# Side-chain swaps in an antibody against a CopC domain-containing protein

The target is a bacterial CopC domain-containing protein: MKRVILSLLLIVAASSATLEGHAFLERAEPAVGSAVQQSPRQVGIWFSEEIEPALSTIQIFDASGKEVDKHDVHLDRSNHALLRISLQPLQVGTYKVVWRVGSIDTHVTKGSFTFRVVR

We start from this antibody Fv, with its heavy chain (HC) and light chain (LC) each numbered sequentially: VH: QVQLVQSGAEVKKPGSSVKVSCKASGYTFNNYAISWVRQAPGQGLEYLGIISPLEDPKNYNEKFKGRVTITADKSTSTAYMELSSLRSEDTAVYYCAREGGDFWSDPDIFDVWGQGTMVTVSS VL: DVVMTQSPLSLPVTLGQPASISCRSSQSVVGGYGINFFYWFQQRPGQSPRRLIYEASNRDSGVPDRFSGSGSGTDFTLKISRVEAEDVGVYYCMQYYYSPATFGQGTKLEIK

Predicted structure:
């Protein structure tokens, strides 16, 4: 690591210690803030640690506030830090993904992001 | 049409290993996972594990962890299940089944099955 | 592991009559807001399993409408409104909300 990174790491390590046991979003598919040219059939969210699916929800809303997911939130069968949910066929527009997850140790985190379906 | 075609029957001695193949056709292999399920004679179905094309490609039933290895060859669209340290109670028909999808296809759970591979473990 | 308990284990049925198979899971298999990760399979003699019903109540493509699934949480039922000769085989329930996937013991349906 570079010398500056090591100094930040000491401060970040203290901050990271206060964040241990909390799942946070590492990435998503569709990616956070992205535009996609096809209707995705599922949303996937990778978290920083393994997720308890019974404590977790994902909801996707279109621009009018209509929920367009199928309510089938579940873990990926091979990666238990990846939550999945399937979608109804999507039209062109902007979609808001609202998520709430419980980690294995029952800490709850939440957030949201958007993606767009374009032509 | 989607098909899973498995390798032929095998007869094995206790303590040896078996490797069963499952060749996929009729769909994009890299977009789906392959799971393995076995059925002892006259008995029910038992899940062994999965291989996924995503970042963490494997998960095993803990009952078999340490003895089962599931792999895939993307260039031939073929999944493999290897079971080591065979015992007589491992005598079963071994099935592969398709599940899951990428984010651009609907999720499916065991919608397509291979024809099964009989593995007989006898001394 | 989630234990799936089927009843009955043996089901002799007169051709053309209804049949009903129950399955109970040891834990709820309904997800965070309402989807049951519960499935029915048919295994005809000498064949691999075939999925009949996904998410407790949805028929797969090509499954006759005489098959229906119902239930939620821990209690599920497969019904056949009029049993035909081709329905002979073993029927399995399965959950895949929790890892590993687990199956019921099977119900052997026979024409008497």
């Amino acid at each position: 690591m570079k010398r500056v990174i090591l100094s930040l790491l000491l401060i970040v390590a203290a901050s990271s210690a206060t964040l241990e046991g909390h799942a946070f979003l590492e990435r998503a598919e569709p990616a956070v803030g992205s535009a996609v040219q096809q209707s995705p059939r599922q949303v996937g969210i990778w978290f920083s640690e393994e997720i308890e699916p019974a404590l977790s929800t994902i909801q996707i809303f279109d621009a009018s506030g209509k929920e367009v997911d199928k309510h089938d939130v579940h873990l990926d069968r091979s990666n238990h830090a990846l939550l999945r949910i399937s979608l109804q066929p999507l039209q062109v527009g902007t979609y808001k993904v609202v998520w709430r997850v419980g980690s294995i140790d029952t800490h709850v985190t939440k957030g949201s992001f958007t993606f767009r379906v374009v032509r | 049409q989607v098909q899973l075609v498995q390798s032929g029957a095998e007869v094995k001695k206790p303590g040896s290993s078996v490797k069963v193949s499952c060749k996929a056709s009729g769909y994009t292999f890299n977009n789906y996972a392959i799971s393995w399920v076995r059925q002892a004679p006259g008995q029910g179905l038992e899940y062994l594990g999965i291989i996924s094309p995503l970042e963490d490609p494997k998960n095993y039933n803990e009952k078999f962890k340490g003895r089962v290895t599931i792999t895939a060859d993307k260039s031939t669209s073929t999944a493999y299940m290897e079971l080591s340290s065979l015992r007589s109670e491992d005598t079963a028909v071994y099935y592969c089944a398709r599940e899951g999808g990428d984010f651009w296809s609907d999720p499916d759970i065991f919608d397509v099955w291979g024809q099964g591979t009989m593995v007989t473990v006898s001394s | 592991d989630v234990v799936m308990t089927q009843s009955p284990l043996s089901l002799p049925v007169t051709l053309g009559q209804p049949a009903s198979i129950s399955c109970r899971s040891s834990q709820s298999v309904v997800g965070g807001y309402g989807i049951n990760f519960f499935y029915w399979f048919q295994q005809r003699p000498g064949q691999s399993p075939r999925r009949l019903i996904y998410e407790a109540s949805n028929r797969d493509s090509g499954v006759p409408d005489r098959f229906s699934g119902s239930g939620s949480g821990t209690d599920f039922t497969l019904k056949i409104s009029r049993v035909e000769a081709e329905d002979v085989g073993v029927y399995y329930c399965m959950q895949y909300y929790y890892s590993p996937a687990t199956f019921g013991q099977g119900t052997k349906l026979e024409i008497k």

Every structure and binding effect here is inferred by computation, not observed in an experiment.

## Trial 1: HC E55M and HC F103Y

We begin with HC E55M and HC F103Y. HC E55, in CDR-H2, forms a salt bridge with target R27. HC F103, in CDR-H3, lies against target E29, Q42, V43, G44, W46, L82 and R84.

The pair is predicted to be highly deleterious, so the starting design remains the current lead. The variant cannot be placed reliably on the target. The lost charge or the added hydroxyl could be responsible.

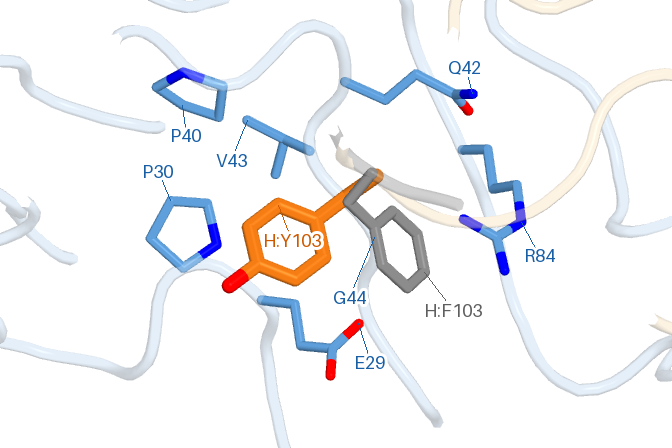
HC F103Y is shown near target E29, Q42 and R84, with the old side chain gray, the new one orange and target residues blue. Each close-up shows one of several predicted models, with close polar atoms joined by dashes; the discussion ignores those that don't recur across predictions.

## Trial 2: HC E55D and HC F103W

HC E55D shortens the acid that reaches target R27, while HC F103W enlarges the ring beside target G44 and W46.

Again we get a large predicted loss, with no dependable pose. Keeping charge and aromatic character is not enough, which suggests that reach or shape matters in at least one position.

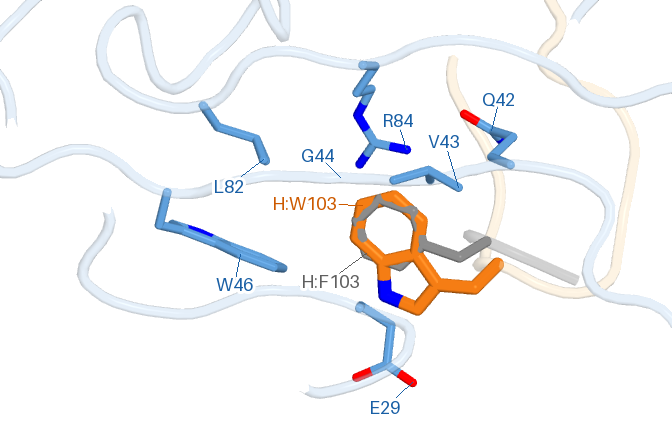
HC F103W is shown with target E29, Q42, W46 and R84.

## Trial 3: HC G101R and HC I109T

Next come two CDR-H3 swaps, HC G101R and HC I109T. The glycine's backbone hydrogen-bonds to target R84, and the isoleucine only grazes target R77.

This combination is predicted to be beneficial, and both swaps enter the current lead. HC R101 keeps the backbone bond and adds a salt bridge to target D76, although it sits near the like-charged target R84. HC T109 still only brushes target R77, and LC Y33 gains a backbone bond with target H71. The salt bridge is a plausible explanation, but neither swap is tested alone.

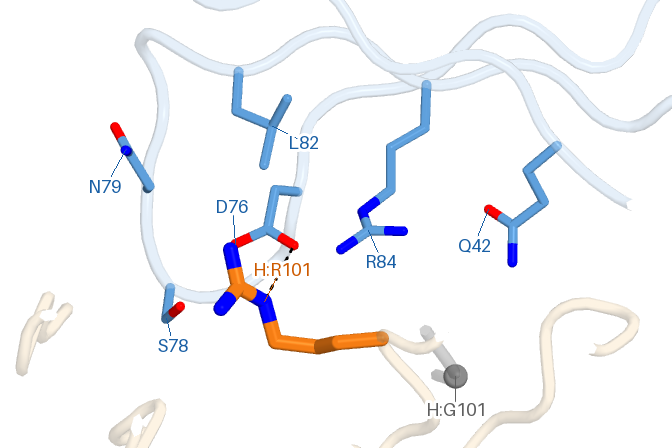
HC G101R is shown with target D76, L82 and R84.

## Trial 4: HC F103A and LC Y33T

HC F103A and LC Y33T each replace an aromatic ring. The first ring covers the patch around target G44 and W46, and the second, in CDR-L1, rests on target H71.

The result is a large predicted loss. Both positions keep their backbone hydrogen bonds, but HC A103 packs only against target E29, and LC T33 no longer packs against target H71. Backbone bonds apparently cannot make up for the missing side-chain surface.

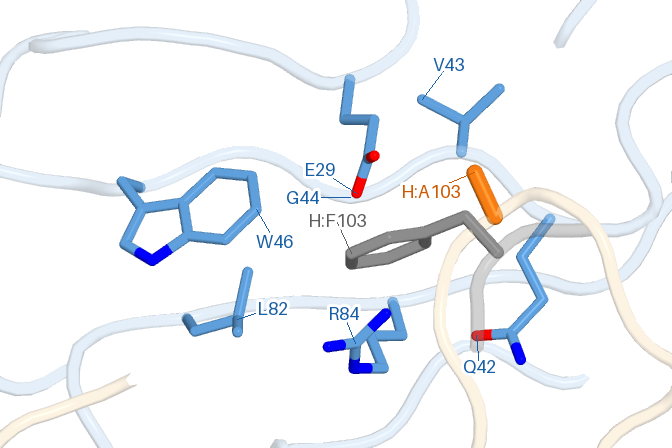
HC F103A is shown with target E29, G44 and W46.

## Trial 5: HC E99D and HC F103N

HC E99D shortens a CDR-H3 residue that, in the current lead, forms a salt bridge with target R77. HC F103N puts a small amide where the ring meets target W46 and its neighbours.

Together they are predicted to be severely damaging, and the binding geometry becomes uncertain. Aspartate may fall short of the arginine, and asparagine may be too small and polar for its site.

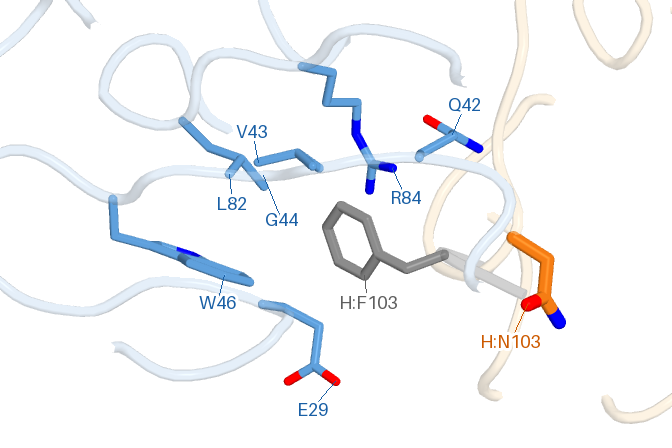
HC F103N is laid onto the earlier design's pose, beside target E29, W46 and R84.

## Trial 6: HC F103Y and LC Y98F

HC F103Y returns to the patch around target G44, now with LC Y98F. LC Y98, in CDR-L3, makes only glancing contact with target E52 and A54.

This pair is predicted to be strongly deleterious, and no trustworthy complex emerges. Both variants carrying HC Y103 fare badly, so suspicion falls on its hydroxyl, though each includes a second swap.

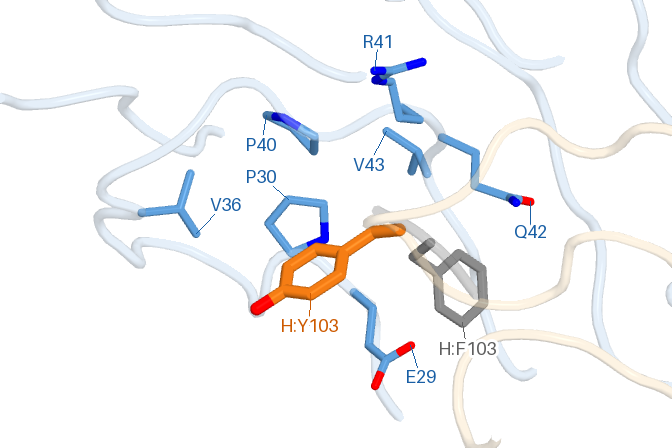
HC F103Y is shown with target E29, P40, R41 and Q42.

## Trial 7: LC Y96W

LC Y96W enlarges a CDR-L3 residue that lies against target R77 and hydrogen-bonds to it through the backbone.

The swap is predicted to be advantageous and joins the current lead. Tryptophan keeps both interactions, and its broader ring probably suits the arginine's flat, charged end. Elsewhere, LC Y97 settles against target H74 and LC E55 is no longer close to the like-charged target D72, while HC P107 loses contact with target S86.

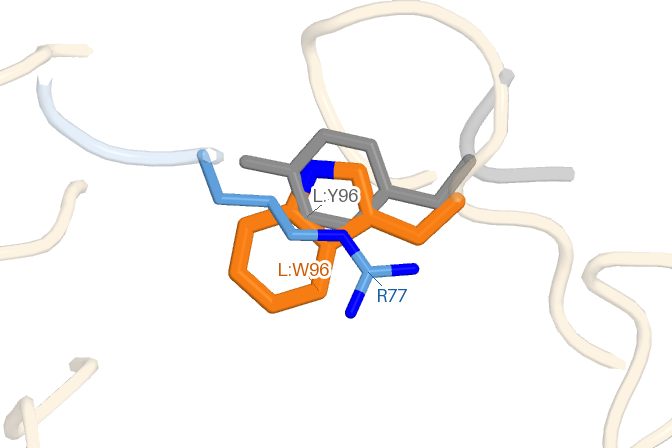
LC Y96W is shown with target R77.

## Trial 8: HC P57N

Back in CDR-H2, HC P57N replaces a proline resting on target S78 and N79.

Here we have a predicted loss. Asparagine touches the same residues, so the local contacts do not explain it. Proline's rigidity may help position the antibody: in this variant LC Y97 leaves target H74, and LC E55 again approaches target D72.

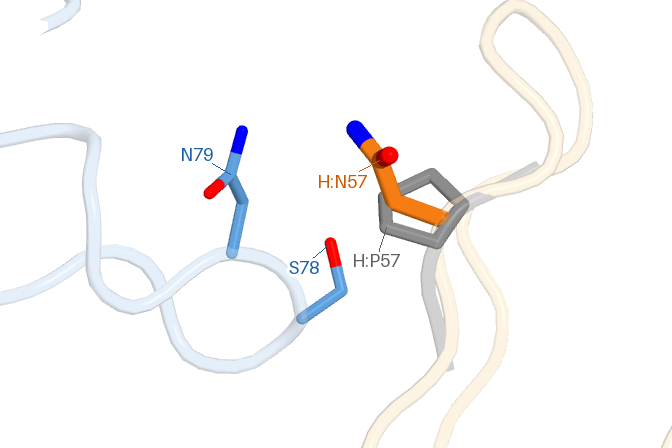
HC P57N is shown with target S78 and N79.

## Trial 9: HC P53I and HC P57N

Now HC P53I accompanies HC P57N in the same loop. HC P53 has no consistent target contact, whereas HC P57 meets target S78 and N79.

The pair is predicted to be deleterious. HC I53 finds no steady partner, and HC N57 touches only target S78. Since HC P57N alone is already unfavorable, we learn mainly that isoleucine does not rescue it.

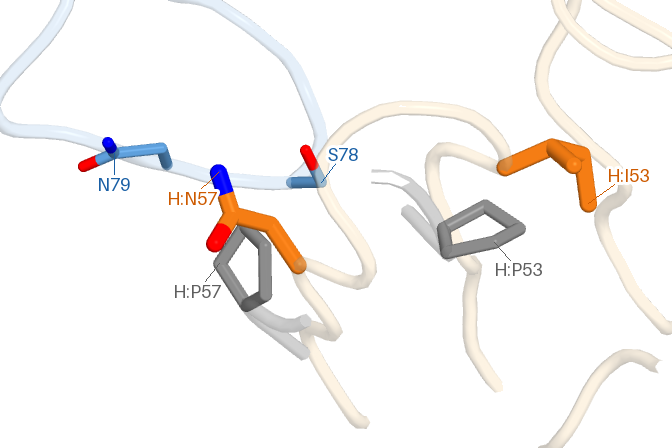
HC P53I and HC P57N are shown with target S78 and N79.

## Trial 10: LC G31N

LC G31N adds a side chain in CDR-L1, where glycine skims target H71, D72 and V73.

The swap is predicted to be neutral and is not kept. Asparagine hydrogen-bonds to the backbone of target H71 and V73, and LC Y33 and HC P107 gain packing. However, HC P57, HC E99 and LC Y97 lose some, so the changes may cancel.

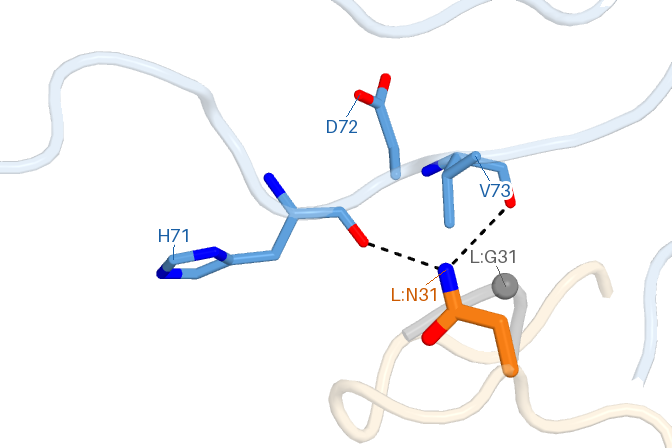
LC G31N is shown with target H71, D72 and V73.

## Trial 11: HC P107H and HC T109D

Consider HC P107H with HC T109D, both in CDR-H3. In the current lead, the proline sits against target Q42 and the threonine hydrogen-bonds to target R77.

The predicted loss is large. The new contacts look attractive: histidine hydrogen-bonds to target Q42, and aspartate forms a salt bridge with target R77. But HC D102 and HC S105 both lose their backbone bonds to target Q42, suggesting that the loop no longer seats properly.

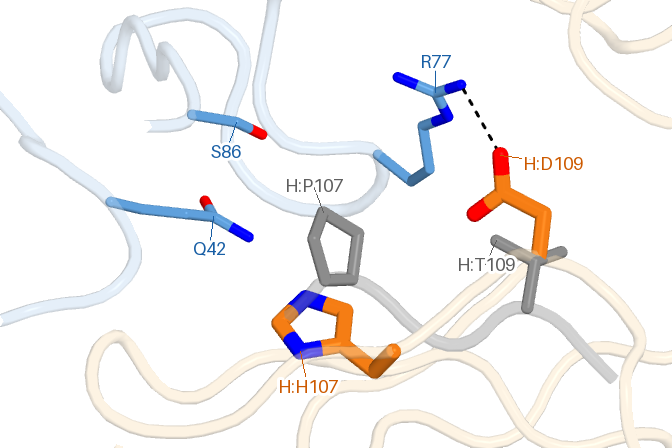
HC P107H and HC T109D are shown with target Q42, R77 and S86.

## Trial 12: HC S52D

HC S52D introduces a charge in CDR-H2, where serine scarcely reaches target S78.

It is predicted to be tolerated, with no clear change, and the current lead stands. Aspartate makes the same marginal contact, probably leaving its charge with little to do.

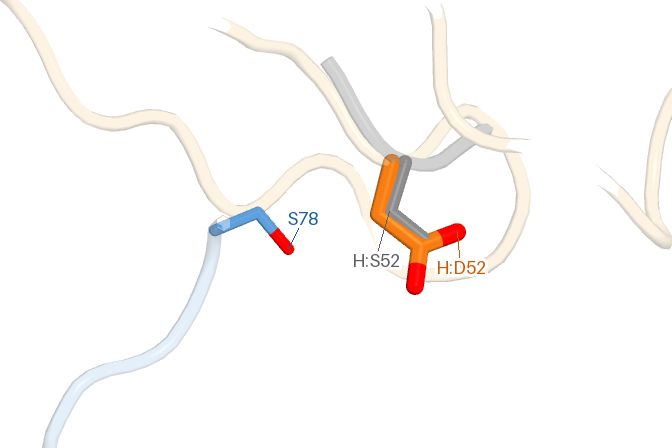
HC S52D is shown with target S78.

## Trial 13: HC K58S

HC K58S removes a charge from that loop, at another residue on the fringe of target S78.

This is predicted to be neutral, and we do not carry it forward. Serine stays peripheral. HC D56 gains hydrogen bonds to target W46 and N79 but approaches the like-charged target D76, and HC P57 slips off target S78. These shifts plausibly balance out.

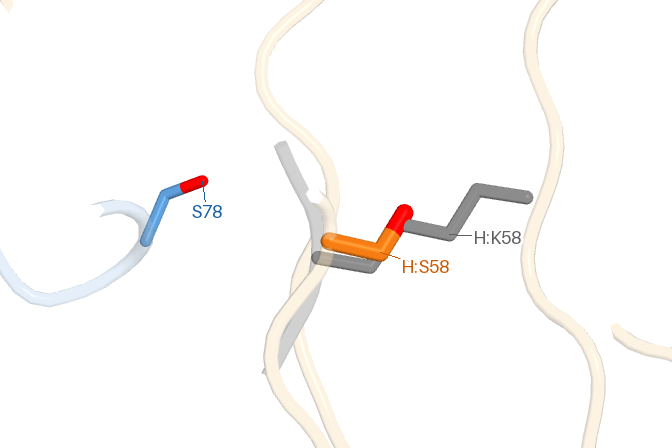
HC K58S is shown with target S78.

## Trial 14: HC P57N and HC W104G

HC P57N, beside target S78 and N79, now comes with HC W104G. That CDR-H3 tryptophan spreads across target V36, Q38, S39 and P40.

The combination is predicted to be highly damaging, leaving the antibody's placement unresolved. HC P57N alone costs less and preserves a pose, so removing the tryptophan's broad surface probably accounts for the extra harm.

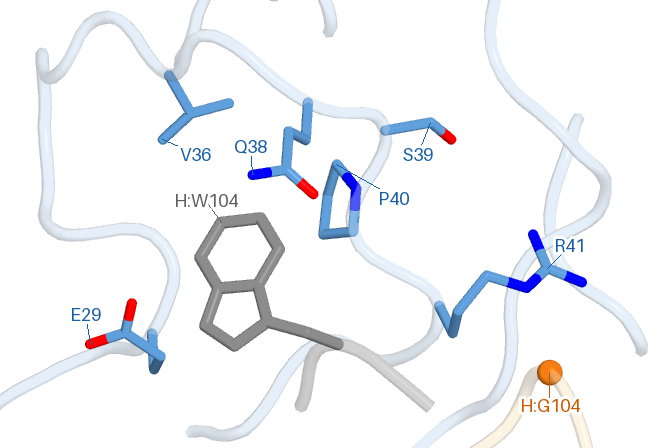
HC W104G is laid onto the earlier design's pose, beside target V36, Q38, S39 and P40.

## Trial 15: HC P107R

HC P107R puts a long, charged side chain in place of the proline that meets target Q42.

This single swap brings a large predicted loss. Arginine finds no lasting contact with the target. As the histidine variant also suggests, a compact, rigid proline may be needed to shape CDR-H3 against this surface.

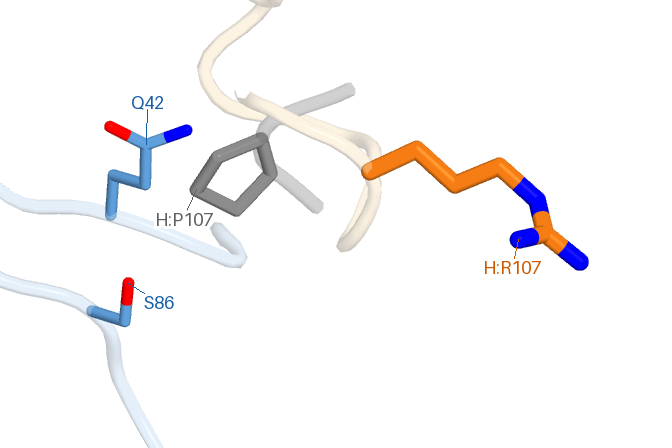
HC P107R is shown with target Q42 and S86.

## The design with HC G101R, HC I109T and LC Y96W

The best design overall comes from trial 7, with a confidently modelled interface and a large predicted gain over the start: VH: QVQLVQSGAEVKKPGSSVKVSCKASGYTFNNYAISWVRQAPGQGLEYLGIISPLEDPKNYNEKFKGRVTITADKSTSTAYMELSSLRSEDTAVYYCAREGRDFWSDPDTFDVWGQGTMVTVSS VL: DVVMTQSPLSLPVTLGQPASISCRSSQSVVGGYGINFFYWFQQRPGQSPRRLIYEASNRDSGVPDRFSGSGSGTDFTLKISRVEAEDVGVYYCMQWYYSPATFGQGTKLEIK

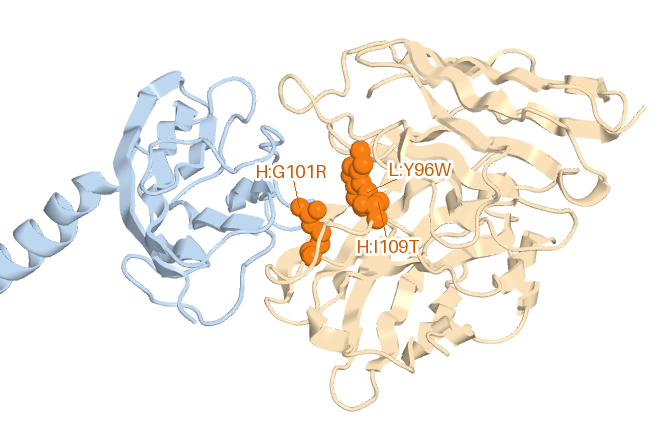
The whole complex is shown with the target pale blue, the binder pale orange, and HC R101, HC T109 and LC W96 as orange spheres.

So what does this target want? The predictions favor an aromatic pair in CDR-H3, with HC F103 on the strand surface around target G44 and W46, and HC W104 on the loop from target V36 to P40. Backbone hydrogen bonds to target Q42 appear to secure them.

Around target D76 and R77, they favor complementary charges at HC R101 and HC E99, the small, polar HC T109, and a broad ring at LC W96. HC E55 and HC D106 supply acids for target R27 and R41.

They argue against replacing the prolines at HC 57 and HC 107 or stripping away HC W104. Every variant that replaces HC F103, even with another aromatic, fares far worse, although each carries a second swap. Finally, a new hydrogen bond or salt bridge is no guarantee of a predicted gain when existing contacts are lost along the way.